# Mutational analysis of a nanobody designed against a Nocardia STAS domain-containing protein

Target, a STAS domain-containing protein from Nocardia: MTDFRSTSRVSATGATPTCVIAGEIDIRTVEGFRSTLLGALRSGEPAIVDLTRVTFFGVAGLRALVEARDYAAAQQISMWIIGSHCVERLLVVAGLGDDFGIRR

Starting nanobody (VHH): QVQLQESGGGLVAAGGSLRLSCAASGNVSRIILTGWYRQAPGKERELVASIYKAGVTDYADSVKGRFTISRDNAKNTVYLAMASLKPEDTAVYYCAAVSLDGSGDSLKGPDDVDYWGQGTQVTVSS

The two are predicted to dock like this:
């Protein structure tokens, strides 16, 4: 059974909140992932999505990221991701390596 | 929607070569992963080779060094060049794709595939 977890961390005053996601993102967990991404964007405030603890990232997760990016662009919301090796690899091999604001 | 059309199968002597083609039509810009499965009589479909949109490839151990997957983006066609064919390679070969518009996750299992071709028979005589 795959496992998916998310938390939000409130950082120092004035800082962009970080949505931390861990575990495996696949067809079984992607709905929770998608809801978390869109939820982080619904306030209209900039979002940092920390995927560094994601241990598997399949095409289902990629679809959710693309959906979130398109939503953010349409709403003029800034979104950045901090990727793990598996997330960044999938973006590159899918031809989307330059399509996201990746931060370190 | 995506349509996949295989061609190039046939009968070939052991040690020979064939090249399979999978032409994709429809909303092809959203395809990110394409591959070849095969199904021998009485066996389950197995992944033979895959290629990502960016050109990264992967192969089953049984075909490494003998088969080469490639793509022609201008023709929306993926090829499987098969060399040093063995009777064990006899199977129906299916083109398979995963698309951003679908629900599939990978080519690691047939249940995760978004689109299938109709299949093309490869028969390797001893």
């Amino acid at each position: 059974m795959t496992d998916f977890r998310s938390t939000s961390r409130v950082s120092a005053t004035g800082a962009t909140p970080t949505c931390v996601i861990a575990g495996e993102i696949d067809i079984r967990t992607v709905e929770g992932f998608r809801s978390t991404l869109l939820g982080a964007l619904r306030s209209g405030e900039p979002a940092i999505v920390d995927l560094t603890r994601v241990t598997f990232f399949g095409v289902a997760g990629l679809r959710a990221l693309v959906e979130a990016r398109d939503y953010a662009a349409a709403q003029q919301i800034s979104m950045w991701i901090i990727g793990s090796h598996c997330v960044e690899r999938l973006l590159v091999v899918a031809g989307l390596g330059d399509d996201f604001g990746i931060r370190r | 929607q995506v349509q996949l059309q295989e061609s190039g199968g046939g009968l070939v002597a052991a040690g020979g070569s064939l090249r399979l083609s999978c032409a994709a039509s429809g909303n092809v810009s959203r395809i990110i992963l394409t591959g070849w499965y095969r199904q021998a009589p009485g066996k389950e479909r197995e992944l033979v080779a895959s290629i990502y949109k960016a050109g990264v490839t992967d192969y089953a151990d049984s075909v490494k060094g003998r088969f080469t997957i490639s793509r022609d983006n201008a023709k929306n066609t993926v090829y499987l060049a098969m060399a040093s064919l063995k009777p064990e390679d006899t199977a129906v070969y299916y083109c398979a794709a995963v698309s951003l518009d679908g629900s599939g996750d990978s080519l690691k299992g047939p249940d995760d595939v978004d689109y299938w071709g109709q299949g093309t028979q490869v028969t390797v005589s001893s």

The site was largely helical, combining a hydrophobic patch (target Val59, Leu62, Val93 and Ala94) with the charged target residue Arg63. The nanobody's CDR1 and CDR2 loops lay against the patch, while CDR3 reached its Val59 side and gathered around Arg63. Residues are numbered sequentially along each chain, not by an antibody scheme.

All structures were predicted, and the binding outcomes were computed from them rather than measured. Each nanobody mutant was built from, and compared with, the best design up to that point, termed the working design.

## I32V

The I32V mutant was about as good a predicted binder as the starting nanobody, which remained the working design. In CDR1, Ile32 rested against target Val59 and Ala94. Valine, one carbon smaller but similarly branched, preserved that packing.

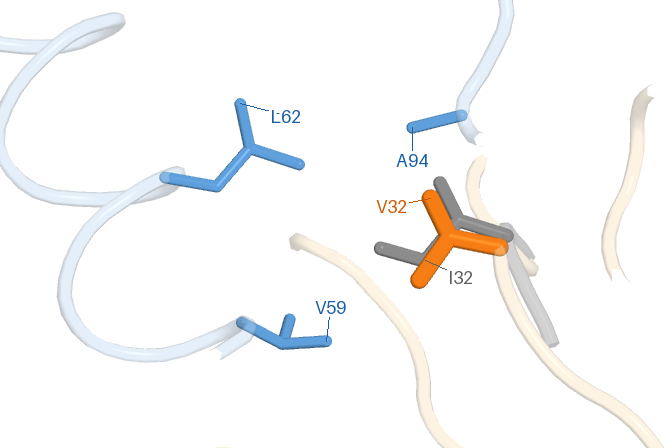
I32V, with the old side chain in gray, the new one in orange and target Val59, Leu62 and Ala94 in blue. These views use one predicted model apiece and draw its polar contacts as dashes; the description keeps to bonds found in a majority of the models.

## G102D

G102D gave a poorer predicted binder and was discarded. The backbone of Gly102 in CDR3 had hydrogen-bonded to target Arg63, whereas the mutant could not be placed reliably. Although aspartate can pair with arginine, adding a side chain may have disturbed the loop conformation behind that bond.

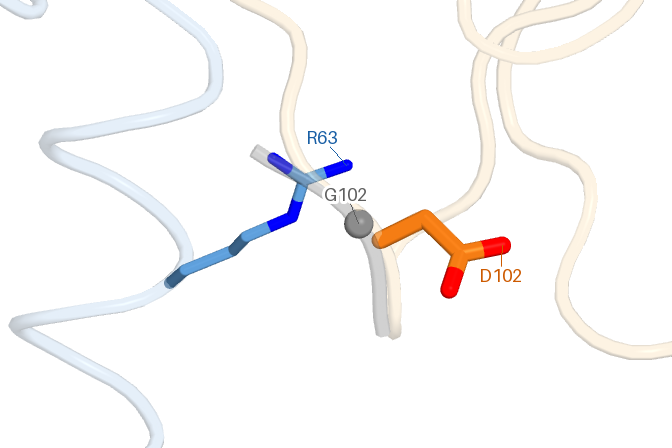
G102D beside target Arg63.

## I32D

With I32D, the nanobody became a much poorer predicted binder, so isoleucine stayed. Packing against target Val59 and Ala94 gave way to an uncertain binding mode. Burying a carboxylate among these nonpolar side chains would probably cost hydration with nothing offered in return.

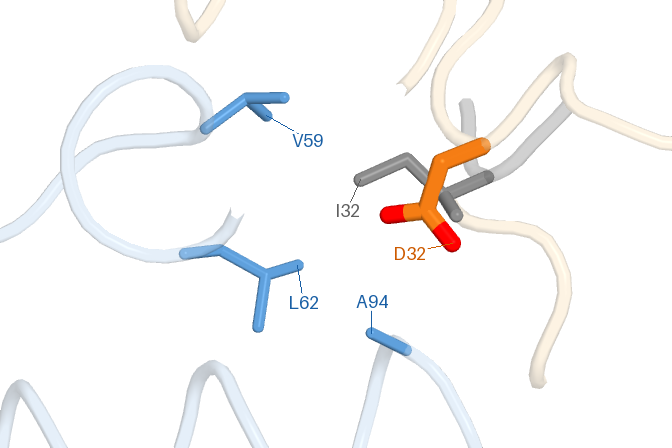
I32D with target Val59, Leu62 and Ala94.

## V56N

V56N made neither a better nor a poorer predicted binder and was not adopted. Asparagine lay against target Val93, as valine had. This CDR2 position therefore seemed not to require a strictly hydrophobic side chain.

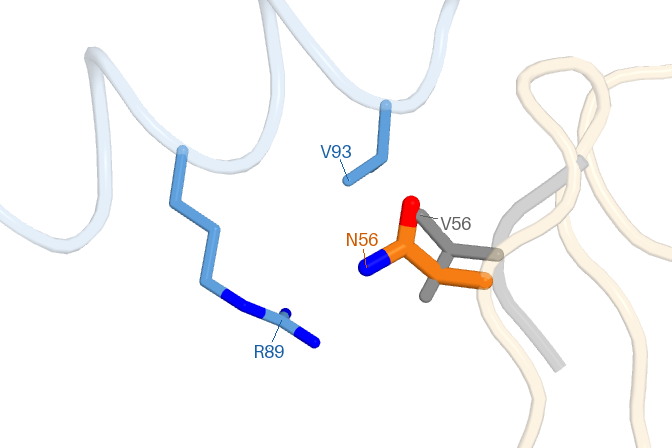
V56N near target Arg89 and Val93.

## A54S and G102R

Together, A54S and G102R produced a much poorer predicted binder, and both were dropped. In CDR2, Ala54 had touched target Val93 and shared a backbone-to-backbone hydrogen bond with it, while binder Gly102 had bonded to target Arg63. The mutant had no dependable pose. Placing one arginine near another was a plausible liability, but the effects of the mutations could not be separated.

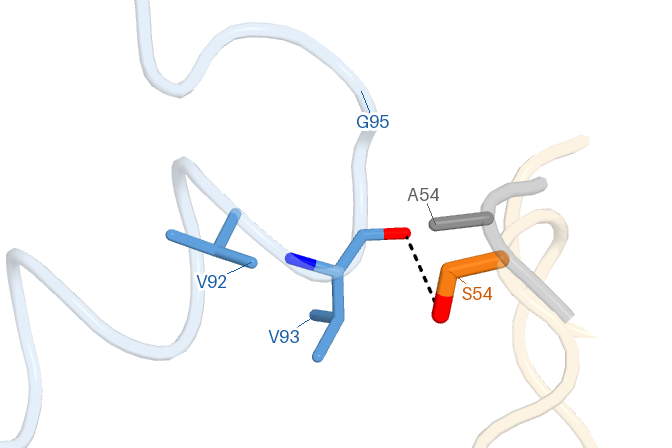
A54S with target Val92, Val93 and Gly95.

## Y52Q

The Y52Q mutant was a poorer predicted binder and was set aside. Tyr52 in CDR2 had packed against target Val93, and with glutamine the complex became uncertain. A flexible, polar side chain presumably replaced the broad aromatic surface badly.

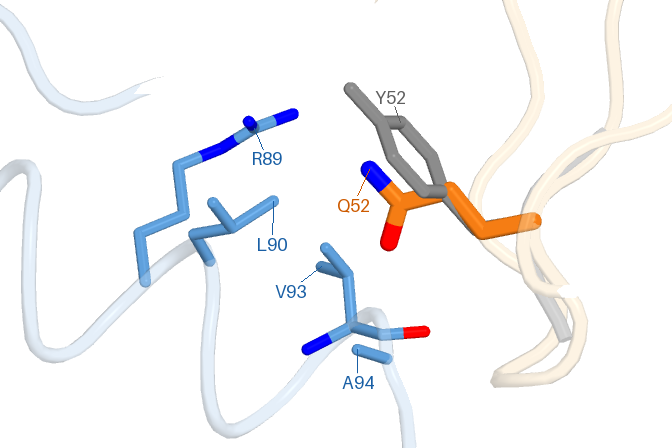
Y52Q superimposed on the earlier design's pose, with target Arg89, Leu90, Val93 and Ala94.

## Y52T

Y52T yielded a much poorer predicted binder, and tyrosine was retained. No trustworthy pose remained to show whether position 52 still met target Val93. Threonine is shorter than glutamine and may have filled even less of the space left by the ring.

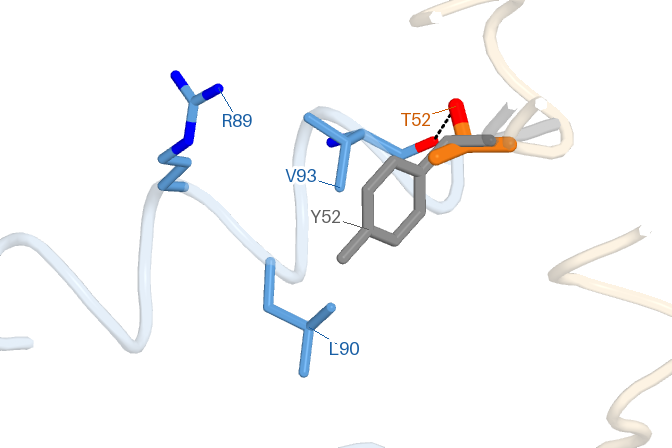
Y52T with target Arg89, Leu90 and Val93.

## G102T

Introducing G102T made a much poorer predicted binder, which was rejected. The backbone hydrogen bond to target Arg63 could no longer be assigned because the pose was unreliable. As threonine is uncharged, the result pointed to crowding or restricted backbone geometry.

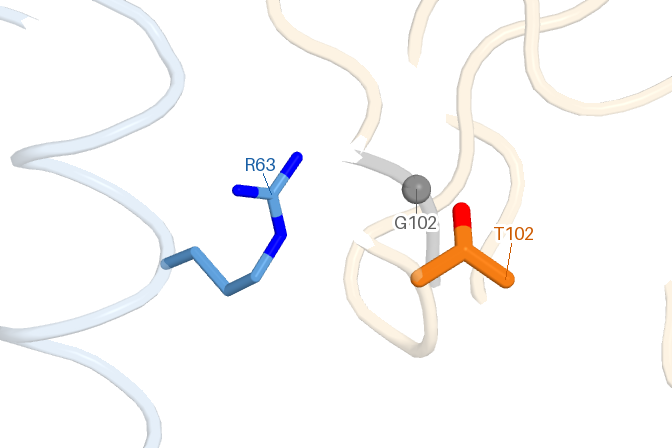
G102T next to target Arg63.

## I32L

I32L resulted in a poorer predicted binder and was not kept. Isoleucine had fitted against target Val59 and Ala94, but its isomer left the nanobody without a well-defined placement. Given the tolerance of valine, branching close to the backbone may have mattered in addition to hydrophobicity.

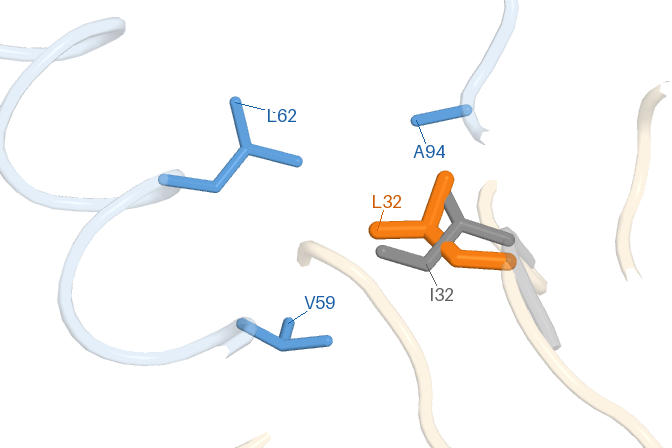
I32L alongside target Val59, Leu62 and Ala94.

## G102H

The G102H mutant was a much poorer predicted binder, leaving the working design unchanged. Once more, replacing the glycine that bonded to target Arg63 left no credible pose. Acidic, small polar and aromatic replacements had each fared badly alone, suggesting that this part of CDR3 needed glycine's small size or conformational freedom.

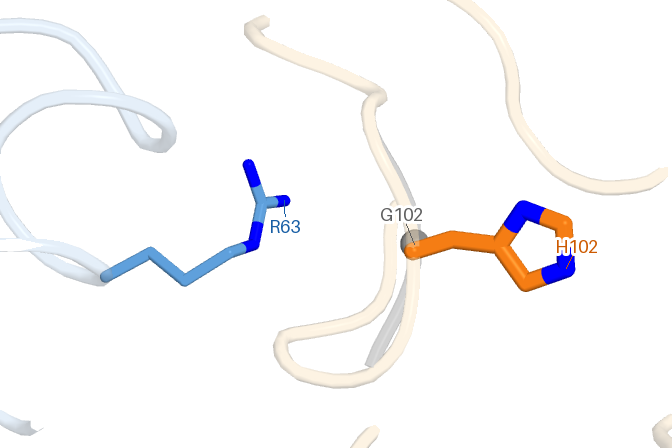
G102H and target Arg63.

## D105L and K108E

Combining D105L and K108E in CDR3 gave a better predicted binder, which became the working design. Binder Asp105 had packed against target Asp26, Ile27 and Gly58 and hydrogen-bonded to the backbone of target Val59 and Ala60. Leucine only grazed target Val59, Ala60 and Arg63, and position 108 made no persistent target contact as either lysine or glutamate. Elsewhere, binder Val98 lost its packing against target Val59, and binder Arg30 came close to target Arg69.

These contacts did not explain the gain. Avoiding a partly buried aspartate, or removing a positive charge from the loop facing target Arg63, might have helped, but neither mutation was tested alone.

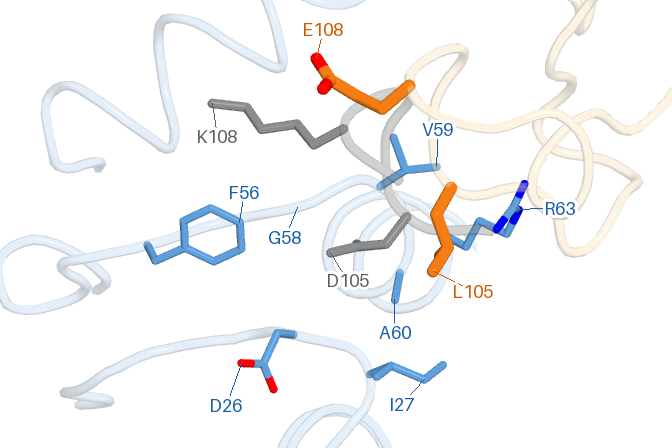
D105L and K108E with target Asp26, Ile27, Phe56, Gly58, Val59, Ala60 and Arg63.

## Y52T revisited

In the new working design, Y52T made a poorer predicted binder and was again discarded. This time threonine was seen to keep the packing against target Val93 and to add a hydrogen bond to its backbone. That bond apparently did not compensate for the missing aromatic ring.

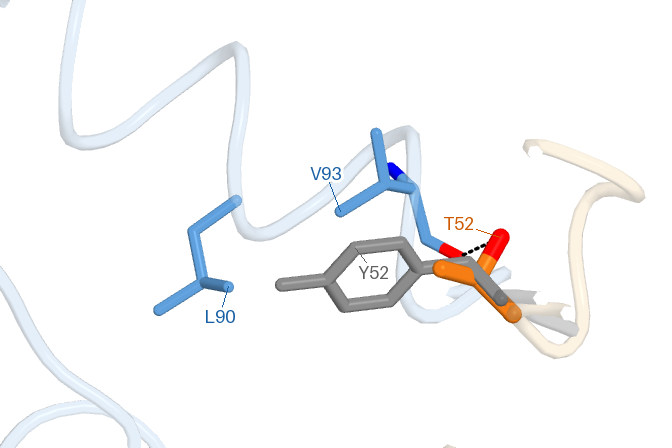
Y52T with target Leu90 and Val93.

## R30A

The R30A mutant was a better predicted binder and was carried forward. Arg30 in CDR1 had sat near the like-charged target Arg69, whereas alanine had no consistent contact with the target. The benefit therefore probably came from relief of electrostatic repulsion.

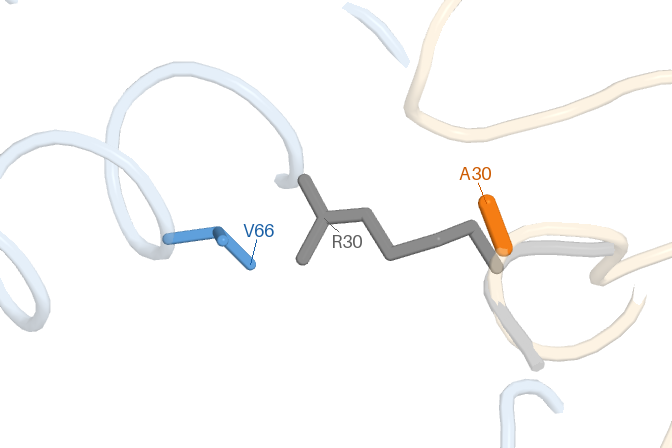
R30A shown with target Val66.

## A54P

A54P left the nanobody a much poorer predicted binder and was rejected. Alanine had provided both packing and a main-chain hydrogen bond to target Val93, while the proline mutant could not be positioned with confidence. Proline lacks an amide hydrogen and constrains the backbone, and either property could have disrupted this close approach.

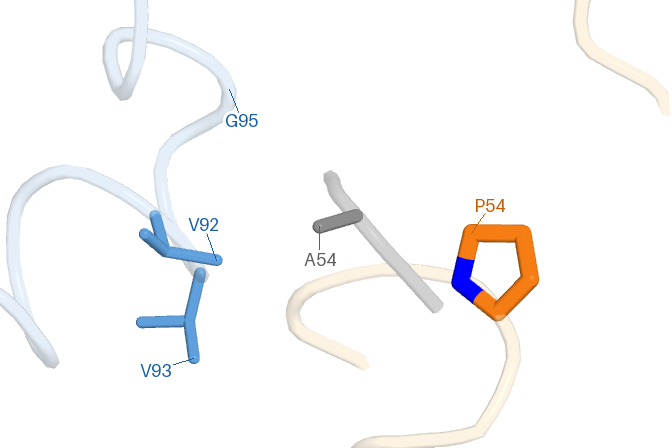
A54P superimposed on the earlier design's pose, with target Val92, Val93 and Gly95.

## K53D

K53D produced a much poorer predicted binder, so lysine was kept. Lys53 in CDR2 had leaned against target Ala94, and the mutant's binding mode was unresolved. Aspartate lacks lysine's long aliphatic stem, and its negative charge may also have been unfavorable near the carbonyls at the end of the target helix.

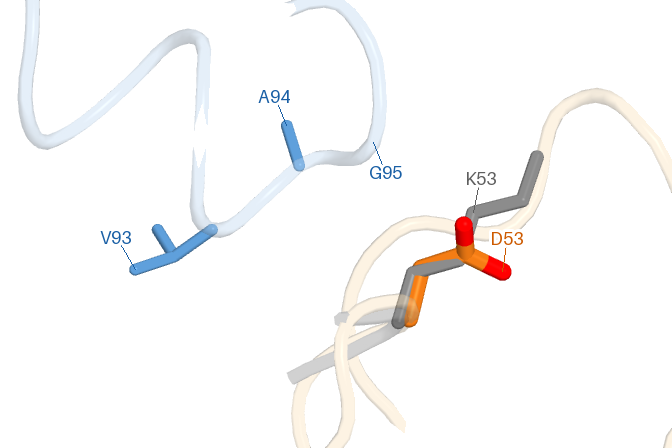
K53D near target Val93, Ala94 and Gly95.

## I32V revisited

Repeated at this stage, I32V gave a much poorer predicted binder and was not adopted. Isoleucine spanned target Val59 and Ala94, but valine now reached only Ala94. With binder Val98 no longer packing against target Val59, the extra carbon of isoleucine may have become more important. A mutation that was neutral in one background thus proved costly in another.

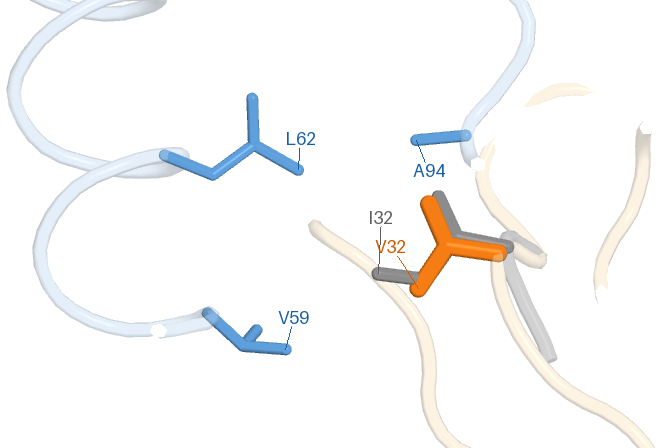
I32V with target Val59, Leu62 and Ala94.

## Y52W

With Y52W, the nanobody was a better predicted binder, and this mutant became the working design. Tryptophan maintained tyrosine's contact with target Val93 and extended to target Leu90. Its larger ring system probably covered more of the hydrophobic helix face, an interpretation consistent with the losses seen for glutamine and threonine.

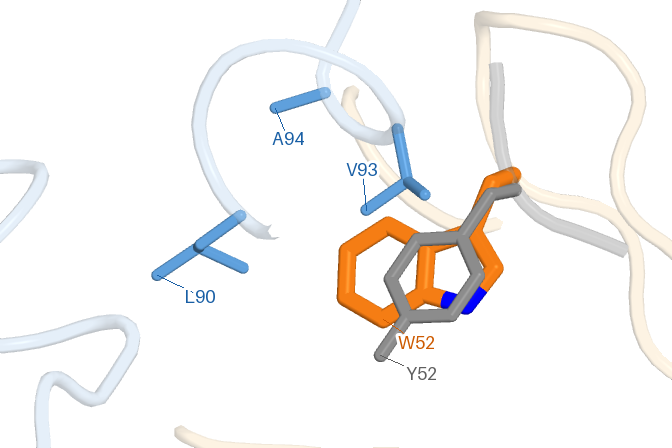
Y52W beside target Leu90, Val93 and Ala94.

## L100F and G102T

Pairing L100F with G102T made a much poorer predicted binder, and neither was retained. Leu100 in CDR3 had packed against target Leu62, and its backbone, like that of binder Gly102, had bonded to target Arg63. No reliable pose emerged for the mutant. G102T alone had been very damaging in the starting nanobody and could have accounted for the loss, so the effect of phenylalanine remained unknown.

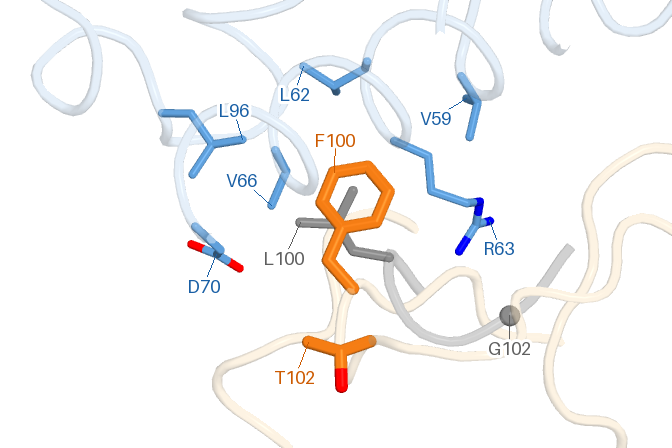
L100F and G102T with target Val59, Leu62, Arg63, Val66, Asp70 and Leu96.

## The final design and the preferences of the site

The best design overall carried R30A, Y52W, D105L and K108E. It was a much better predicted binder than the starting nanobody, and its interface was modelled with confidence.

Final sequence: QVQLQESGGGLVAAGGSLRLSCAASGNVSAIILTGWYRQAPGKERELVASIWKAGVTDYADSVKGRFTISRDNAKNTVYLAMASLKPEDTAVYYCAAVSLDGSGLSLEGPDDVDYWGQGTQVTVSS

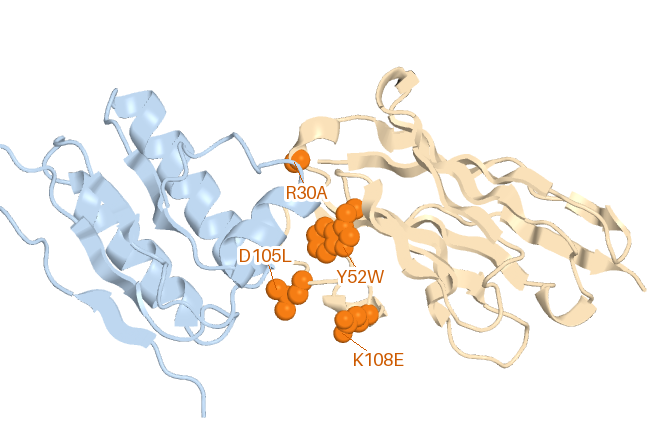
The final complex, with the target in pale blue, the nanobody in pale orange and the side chains that differ from the start as orange spheres.

On the hydrophobic patch, the predictions favored closely fitted packing: isoleucine at binder position 32 to span target Val59 and Ala94, and a large aromatic residue at 52, preferably tryptophan, to cover target Leu90 and Val93. They also favored keeping binder Lys53 against target Ala94 and binder Ala54 paired with the backbone of target Val93, while position 56 accepted either valine or asparagine in the starting design.

Around target Arg63, the favored arrangement used backbone hydrogen bonds from binder Ser99, Leu100, Gly102 and Gly104 and a salt bridge from binder Asp114, with the Leu100 side chain resting on target Leu62. Of these binder positions, only 102 was mutated alone, and glycine was always preferred. Binder Leu105 and Glu108 were favored as a pair, for reasons that remained unclear.

In the binder, the predictions argued against a side chain at 102, aspartate or a change of shape at 32, smaller polar residues at 52, aspartate at 53, proline at 54, and an arginine at 30 lying close to target Arg69.